# Stepwise mutation of a minibinder against a polyketide cyclase/dehydrase family protein

The binder covered a surface on a protein of the polyketide cyclase/dehydrase and lipid transport family, where largely nonpolar loops lay beside a helical stretch bearing both hydrophobic and positively charged side chains. Arginines near the target's N terminus added further positive charge.

Target sequence, possibly a single domain: MTIPEPRPAGDRAADRTPLDPPGDEAASAAQAGLGDAVQPGAGEVTATVIVNAPAARVFAALLDWERQSDWIPFTRVRLVAGDGGEGSSVEAVTQVGPAVLRDEMRVVKVDRPYEIRVVHYGKVLRGPGVMRCTPMDGDRTQVVWHEWFHLPAGAAGKVAWPVLWPGSKVSLIQALRRFARLVETGELP

Starting 64-residue minibinder: MSKSDKEEKLRNILNQFAAFFQTMVDAYEEELSEIDPNDEDVPQFKAQLKTYQKLLAKTLKLLA

Folding the sequences together gives this model.
Amino acid sequence: MTIPEPRPAGDRAADRTPLDPPGDEAASAAQAGLGDAVQPGAGEVTATVIVNAPAARVFAALLDWERQSDWIPFTRVRLVAGDGGEGSSVEAVTQVGPAVLRDEMRVVKVDRPYEIRVVHYGKVLRGPGVMRCTPMDGDRTQVVWHEWFHLPAGAAGKVAWPVLWPGSKVSLIQALRRFARLVETGELP
Amino acid sequence: MSKSDKEEKLRNILNQFAAFFQTMVDAYEEELSEIDPNDEDVPQFKAQLKTYQKLLAKTLKLLA
């Protein structure tokens, strides 16, 4: 008995499209920063949106790292080194009161207009990430944002992550919908 | 730091958490209103919404 494929639910159906893992070199770079204490794949999250704009415009908006501050709530993003392309360093800081989460990223691949790959190498958020643009008919673009976070092991992770981690998917979906609106209204890029 | 300053600081922290929890509640309510009601994520999103509603209510009670 074969279970029927999930029916499309607009943007939601695309959230379940598998992504290829990063290539061996990108995976090796991500692993070099993490060590054995972090378990691969424990914090995997995917979100997808369709943007009513051509892939070149959507991709340019994604590469404007500091503008993520405009569509990711509670978060300020800085380009720390480089021009935003391959080899650049990007820092995102999310803050609610005294709770601060610092996300340190290296841009490891930019394949215009299709794909951006990063490696998260902070103390908490570690692992590869990808943003992928797929052109669609009618000057539309499917954006997939996928993270392979290696969440910290141990007692604190077992308590904190079941409460906080489930919210990461809804937050990412809502951030991508805000991104799409900003691109479609011309406020991005 | 005086007792009044400590109380103001705690109140400011609670207000920021209340704002965050309200943002999460709003995000879940919006997603649930737009998603296919038969989507496999719906039961999990409803449970997660209830969790954030409880956290928000507790935070607002402390601010009262």
């Amino acid at each position: 008995m074969t279970i029927p494929e999930p029916r499309p639910a607009g943007d939601r159906a695309a959230d379940r499209t598998p992504l290829d893992p990063p290539g061996d070199e990108a995976a090796s770079a991500a692993q070099a920063g993490l060590g054995d204490a972090v378990q691969p794949g424990a914090g995997e999250v995917t979100a997808t949106v369709i943007v009513n704009a051509p892939a070149a415009r959507v991709f340019a908006a994604l590469l404007d790292w500091e503008r993520q501050s405009d569509w990711i709530p509670f978060t300020r993003v800085r380009l720390v080194a480089g021009d935003g392309g391959e080899g650049s360093s990007v820092e995102a800081v999310t803050q609610v009161g005294p709770a601060v989460l610092r996300d340190e990223m290296r841009v490891v691949k930019v394949d215009r207009p299709y794909e951006i790959r990063v490696v998260h190498y902070g103390k908490v958020l570690r692992g590869p990430g990808v943003m992928r643009c797929t052109p669609m008919d009618g000057d539309r673009t499917q954006v997939v944002w996928h993270e392979w976070f290696h969440l910290p092991a141990g007692a604190a992770g077992k308590v904190a992550w079941p409460v906080l981690w489930p919210g990461s998917k809804v937050s990412l979906i809502q951030a991508l919908r805000r991104f799409a609106r900003l691109v479609e209204t011309g406020e991005l890029p | 730091m005086s007792k009044s300053d400590k109380e103001e600081k705690l109140r400011n922290i609670l207000n920021q958490f209340a704002a965050f929890f309200q943002t999460m509640v709003d995000a879940y309510e919006e997603e649930l209103s737009e998603i296919d009601p038969n989507d496999e994520d719906v039961p999990q999103f409803k449970a997660q919404l209830k969790t954030y509603q409880k956290l928000l209510a507790k935070t607002l009670k402390l601010l009262a």

All structures and binding effects described here were computed, not measured. At each step, a script mutated the current lead, meaning the best design so far, and mutations were carried forward only if they improved on it.

## Step 1. p.Glu31Trp + p.Asp41Glu

Glu31, in the binder's first helix, formed salt bridges with target Arg12 and Arg177 and lay against Ile173. Asp41, in its second helix, paired with target Arg12 and Arg16. With both mutations in place, predicted binding stayed about level, and neither was kept.

Trp31 touched target Gly10, Val170 and Ile173, while Glu41 retained only the Arg12 bridge. Added nonpolar contact may have offset the lost charge pairs.

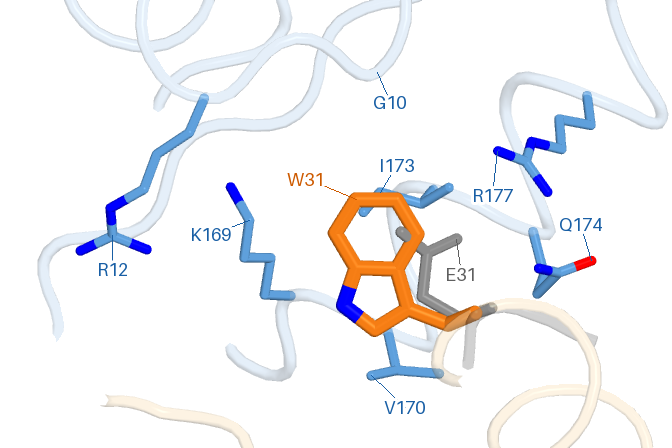
Binder p.Glu31Trp, with the old side chain in gray, the new in orange, and target residues including Arg12, Val170, Ile173 and Arg177 in blue. Throughout, dashed lines are the polar contacts of just the one model drawn; the discussion ignores those that don't recur across predictions.

## Step 2. p.Phe20Tyr + p.Glu30Pro

In the binder's first helix, Phe20 rested on target Phe74 and Val96, and Glu30 grazed target Gln174. The doubly mutated binder was predicted to grip the target far less tightly and was discarded.

It could not be placed reliably on the target. Proline may have disrupted the helix, or the tyrosine hydroxyl may have suited the nonpolar patch poorly; the two effects were not separated.

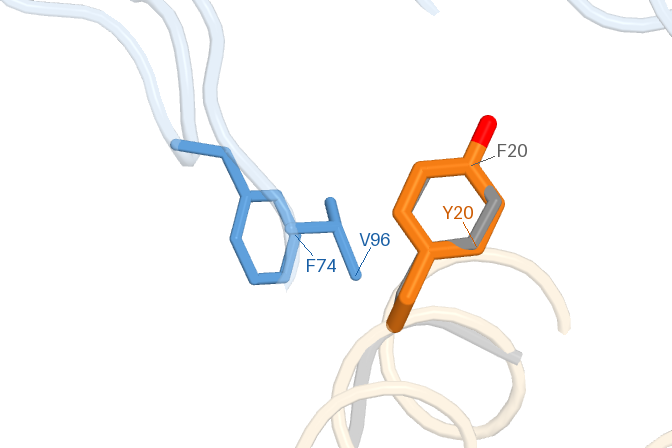
Binder p.Phe20Tyr overlaid on the earlier design's pose, beside target Phe74 and Val96.

## Step 3. p.Tyr28Ile + p.Gln48Tyr

Binder Tyr28, in the first helix, contacted target Val170, whereas Gln48, in the second, had no consistent partner. According to the prediction, this variant bound far worse than the current lead, which was retained.

No dependable bound structure emerged to explain the loss. Replacing an aromatic ring with a β-branched side chain at position 28 and adding bulk at position 48 were both possible causes.

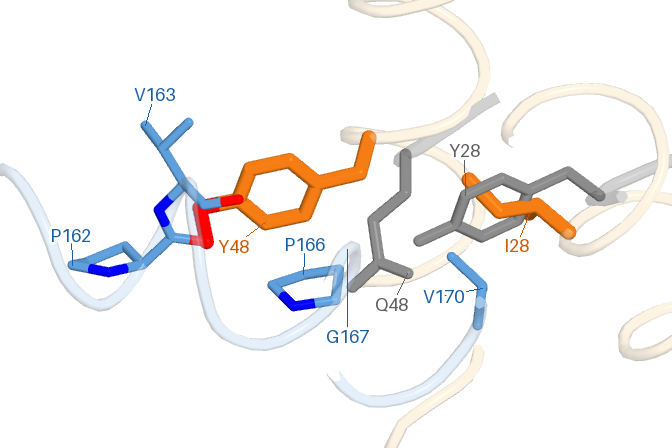
Binder p.Tyr28Ile + p.Gln48Tyr, with target Pro162, Val163, Pro166, Gly167 and Val170.

## Step 4. p.Ala27Asp

Ala27, in the binder's first helix, lay against target Gln174. Per the model, p.Ala27Asp probably boosted affinity, and the variant became the current lead.

Asp27 kept that contact and added a salt bridge to target Arg178, the likely source of the gain. Elsewhere, binder Ala19 met target Phe74, and binder Phe17 lost contact with target Pro98.

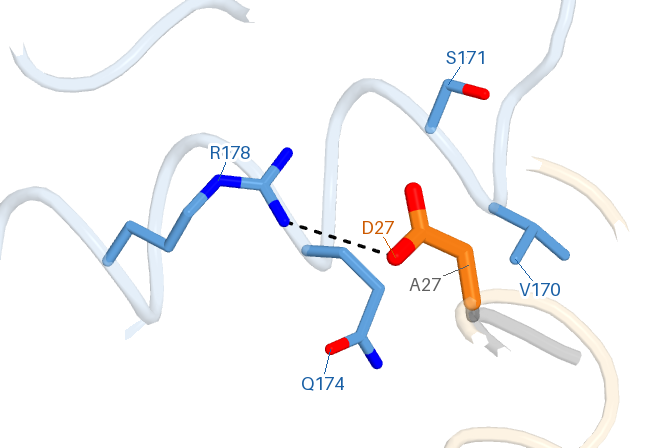
Binder p.Ala27Asp, with target Val170, Ser171, Gln174 and Arg178.

## Step 5. p.Asp27Trp + p.Glu34Trp

Binder Asp27 engaged target Gln174 and Arg178, and Glu34, farther along the same helix, paired with target Arg177. The two tryptophans greatly weakened the predicted interaction and were dropped.

The variant's position on the target was uncertain. Losing two salt bridges, accommodating two large rings, or both may have been responsible.

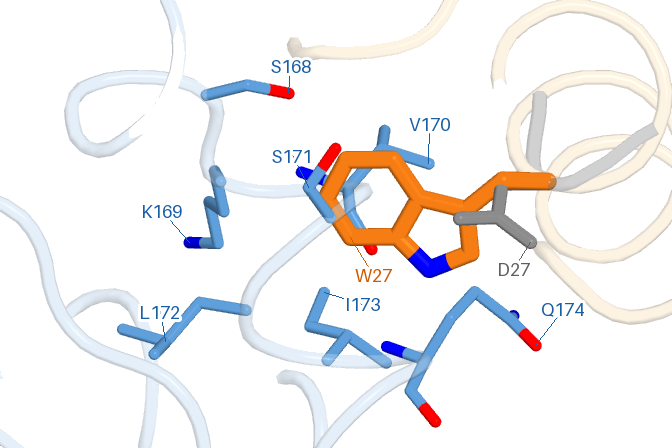
Binder p.Asp27Trp overlaid on the earlier design's pose, with target Ser168 through Gln174.

## Step 6. p.Asn12Ser

Asn12, in the binder's first helix, made no persistent contact with the target. With p.Asn12Ser in place, computed binding was essentially unchanged, so asparagine stayed.

Ser12 also lacked a steady partner, suggesting that this position contributed little to the interface.

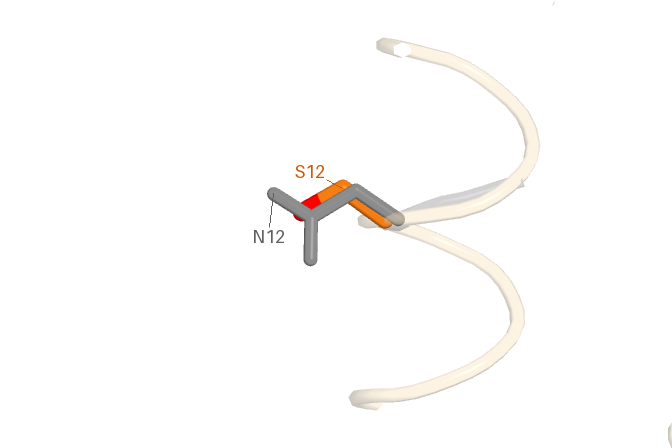
Binder p.Asn12Ser, with no target residue near enough to be drawn.

## Step 7. p.Glu40Val

Glu40, in the loop between the binder's helices, leaned on target Arg16 and formed a salt bridge with it. The p.Glu40Val form was predicted to hold the target about as tightly and was not adopted at this step.

Val40 made no stable target contact. The lost bridge was apparently worth little, as is common for charge pairs exposed to water.

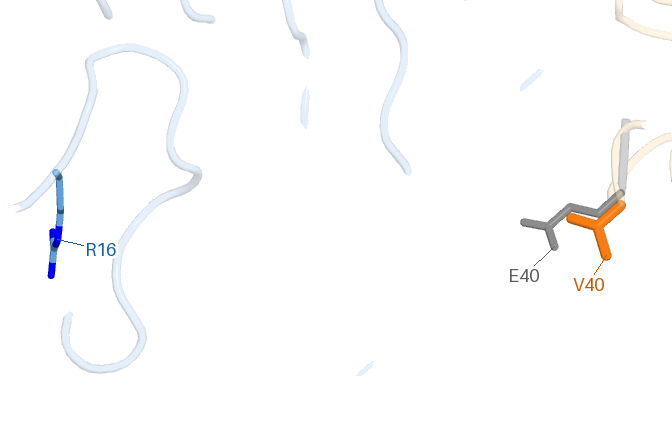
Binder p.Glu40Val, with target Arg16.

## Step 8. p.Tyr28Asn

In the current lead, binder Tyr28 hydrogen-bonded to target Ser168 as well as touching Val170. According to the prediction, the p.Tyr28Asn variant bound worse, and it was set aside.

Asn28 still touched Val170 but lost the hydrogen bond. Binder Phe17 regained target Pro98, binder Gln48 bonded to the backbone of target Pro162, and binder Ala19 left target Phe74. Asparagine probably lacked the reach and packing surface of tyrosine.

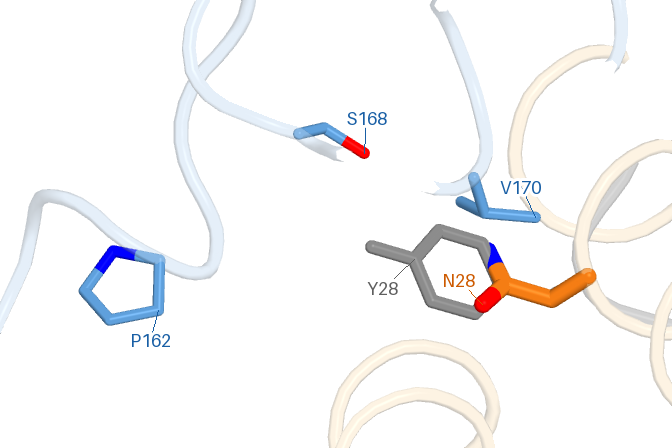
Binder p.Tyr28Asn, with target Pro162, Ser168 and Val170.

## Step 9. p.Gln16Met + p.Glu30Arg

Gln16, in the binder's first helix, touched target Gly97 and hydrogen-bonded to its backbone, while binder Glu30 lay against target Gln174. Per the model, the pair probably lowered affinity sharply, and the current lead stood.

The binder sat differently, with Met16 against target Thr94, Val96, Ala99, Val100 and Leu101, and Arg30 without a regular partner. Methionine may have favored another hydrophobic site, or arginine may have been repelled by the basic target helix.

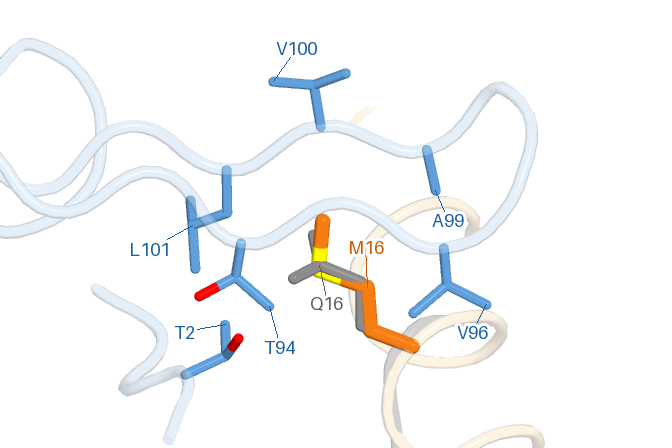
Binder p.Gln16Met, with the old binder overlaid on the variant's pose, near target Thr94, Val96, Ala99, Val100 and Leu101.

## Step 10. p.Gln16Asn + p.Glu34Leu

Binder Gln16 bonded to the backbone of target Gly97, and binder Glu34 paired with target Arg177. These mutations left the modelled interaction much as it was and were not retained.

Asn16 touched target Val96 and Gly97 without the hydrogen bond, and Leu34 lay along Arg177. Either the two polar interactions were modest contributors or the new packing compensated for them.

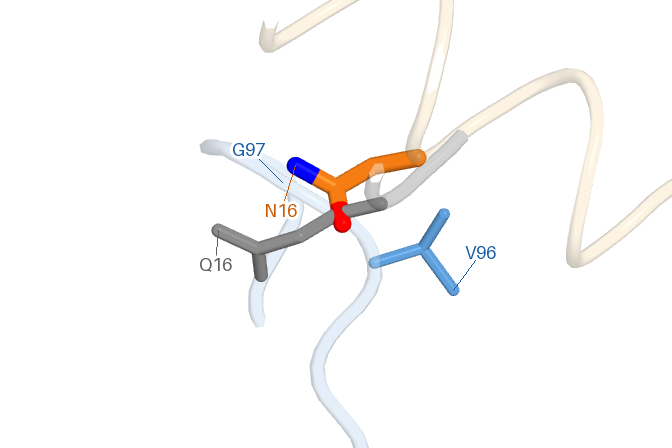
Binder p.Gln16Asn, with target Val96 and Gly97.

## Step 11. p.Asp41Glu + p.Gln44Lys

In the current lead's second helix, Asp41 formed salt bridges with target Arg12 and Lys169, and Gln44 only brushed target Pro162. With both mutations in place, expected binding held roughly level, and neither was carried forward.

Glu41 lay against Lys169 and kept that bridge alone, while Lys44 had no lasting contact. A single charge pair at position 41 seemed sufficient here.

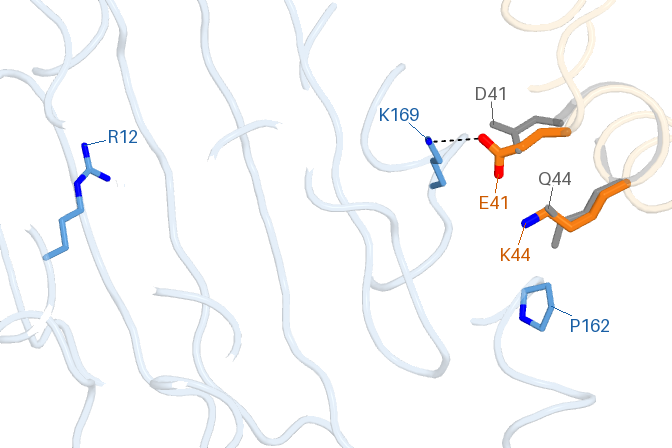
Binder p.Asp41Glu + p.Gln44Lys, with target Arg12, Pro162 and Lys169.

## Step 12. p.Glu40Val + p.Phe45Trp

Binder Glu40 paired with target Arg16, and Phe45, in the second helix, rested on target Lys169 and Val170. This form was predicted to grip the target more tightly and became the current lead, carrying both mutations alongside Asp27.

Val40 again had no steady partner, whereas Trp45 kept both contacts and reached target Ile173. Binder Glu30 exchanged packing for a hydrogen bond with target Gln174, and binder Tyr52 settled against target Val163. Because p.Glu40Val alone had been neutral on the same design, the gain probably came from the larger indole ring covering more hydrophobic surface.

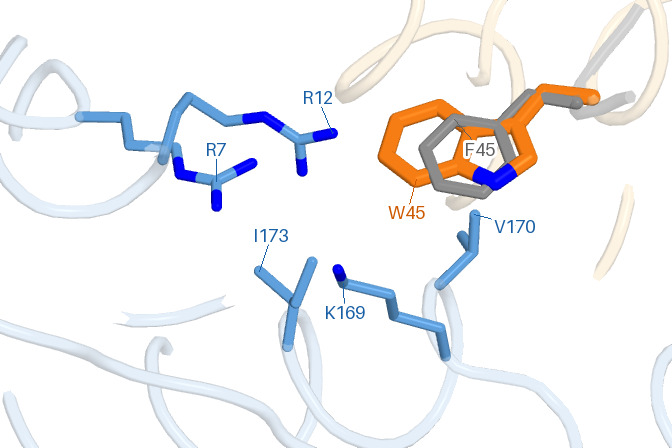
Binder p.Phe45Trp, with target Arg7, Arg12, Lys169, Val170 and Ile173.

## Step 13. p.Glu31Tyr + p.Asp41Glu

Binder Glu31 now touched target Val170, Ile173 and Gln174, hydrogen-bonded to Gln174 and paired with Arg177. Binder Asp41 bridged to target Arg16 and Lys169. According to the prediction, the variant bound worse than the current lead and was rejected.

Tyr31 retained only the Val170 and Ile173 contacts, Glu41 paired only with Lys169, and binder Tyr52 lost its packing against target Val163. The similar pair in step 1 had been tolerated, perhaps because Glu31 then had fewer interactions to lose, although neither mutation was tested alone.

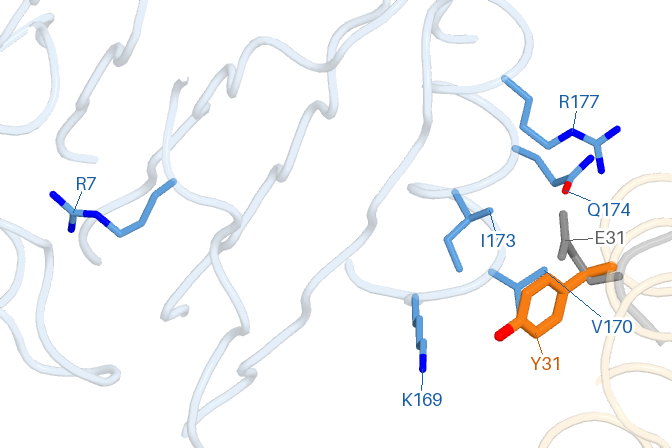
Binder p.Glu31Tyr, with target residues including Val170, Ile173, Gln174 and Arg177.

## Step 14. p.Gln16His + p.Phe17Leu

Binder Gln16 bonded to the backbone of target Gly97, and its neighbor Phe17 contacted target Val96. Per the model, the mutations probably did not alter affinity appreciably, and the current lead was kept.

His16 preserved the hydrogen bond and touched target Phe74, Gln95, Val96 and Gly97, while Leu17 met Val96 and Gly97. These gains may have been offset elsewhere, as binder Asp41 lost its bridge to target Lys169 and binder Tyr52 its packing against target Val163.

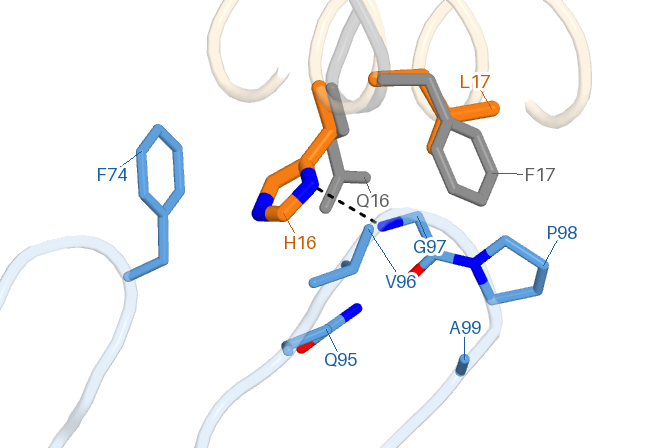
Binder p.Gln16His + p.Phe17Leu, with target Phe74 and Gln95 through Ala99.

## Step 15. p.Phe20Leu

Binder Phe20 sat against Phe74 and Val96 in the target's loops. The mutation left the predicted interaction largely alone and was not taken forward.

Leu20 kept both contacts and added target Trp165, suggesting that this patch called for a hydrophobic side chain but not necessarily an aromatic one.

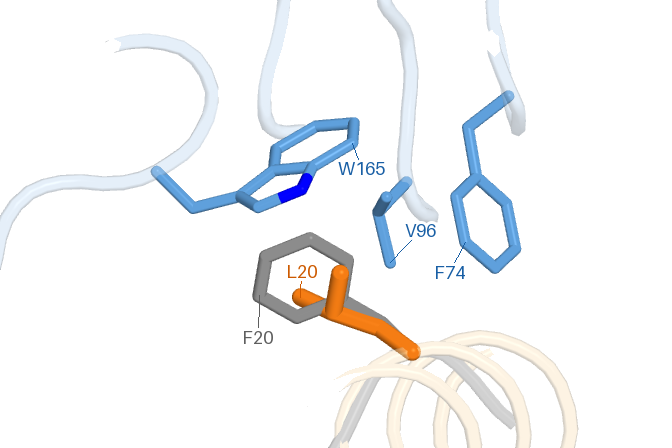
Binder p.Phe20Leu, with target Phe74, Val96 and Trp165.

## Step 16. p.Phe20Asn + p.Glu31Asp

Binder Phe20 covered target Phe74 and Val96, while binder Glu31 engaged target Val170, Ile173, Gln174 and Arg177. With both mutations in place, predicted binding fell steeply, and the variant was discarded.

The binder adopted another pose, in which Asn20 touched only Phe74 and Asp31 paired with target Arg177 and Arg181. A polar amide on the nonpolar patch and an acid too short to preserve glutamate's contacts could each have contributed.

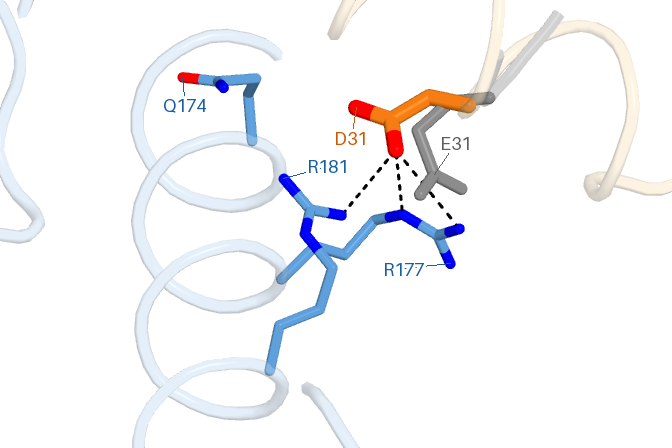
Binder p.Glu31Asp, with the old binder overlaid on the variant's pose, near target Gln174, Arg177 and Arg181.

## Step 17. p.Asp27Thr

Binder Asp27 lay against target Gln174 and paired with Arg178. The p.Asp27Thr form was predicted to grip the target far less tightly, so aspartate remained.

Thr27 touched target Val170 and Gln174 and hydrogen-bonded to the latter, but the Arg178 bridge was gone. Binder Glu31 lost its own bond to Gln174, and binder Phe17 regained target Pro98. Together with step 4, this pointed to the importance of negative charge at position 27.

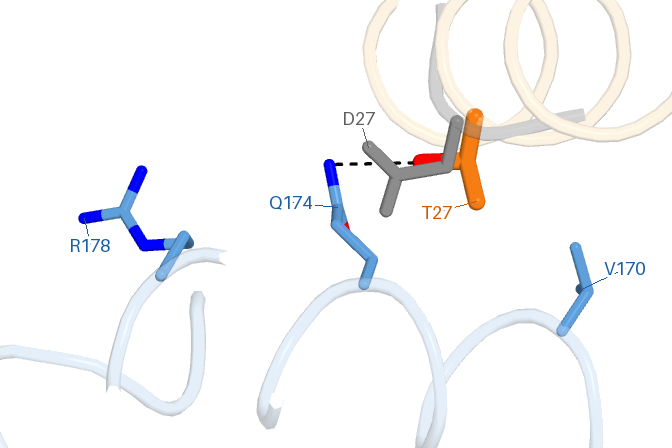
Binder p.Asp27Thr, with target Val170, Gln174 and Arg178.

## Final design and target preferences

The best design carried p.Ala27Asp + p.Glu40Val + p.Phe45Trp. Its interface was modelled with confidence, and it was predicted to bind far better than the starting design.

Final sequence: MSKSDKEEKLRNILNQFAAFFQTMVDDYEEELSEIDPNDVDVPQWKAQLKTYQKLLAKTLKLLA

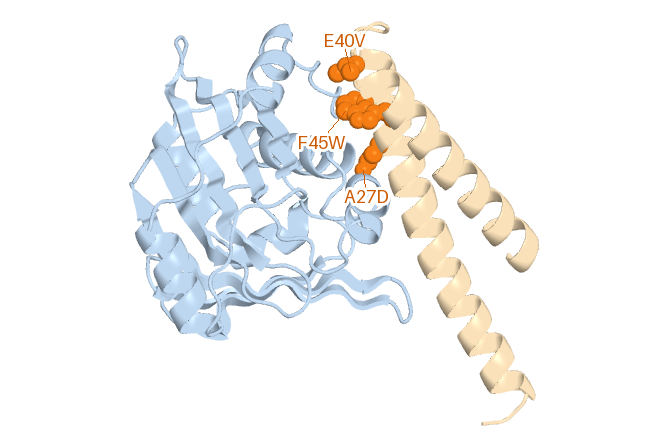
The whole final complex, with the target in pale blue, the binder in pale orange and the side chains that differ from the start as orange spheres.

Along the target's basic helix, the predictions favored acids beside large aromatic side chains. Support was clearest for binder Asp27 opposite target Arg178, binder Trp45 over target Lys169, Val170 and Ile173, and binder Tyr28 against target Ser168 and Val170. Binder Glu31 opposite target Gln174 and Arg177 also appeared preferable in the final design, although that evidence came only from paired mutations.

At target Phe74 and Val96, the predictions favored a hydrophobic residue at binder position 20, with phenylalanine and leucine serving similarly. Binder positions 12 and 40 tolerated the replacements tried, as did 16, 17, 34, 41 and 44 in certain pairs, so not every salt bridge or extra contact mattered.

The predictions argued against removing the charge at binder position 27 or shrinking Tyr28. Less certainly, because each came with a second mutation, they disfavored polar groups at 20, proline or arginine at 30, methionine at 16, tryptophan at 34 and tyrosine at 48.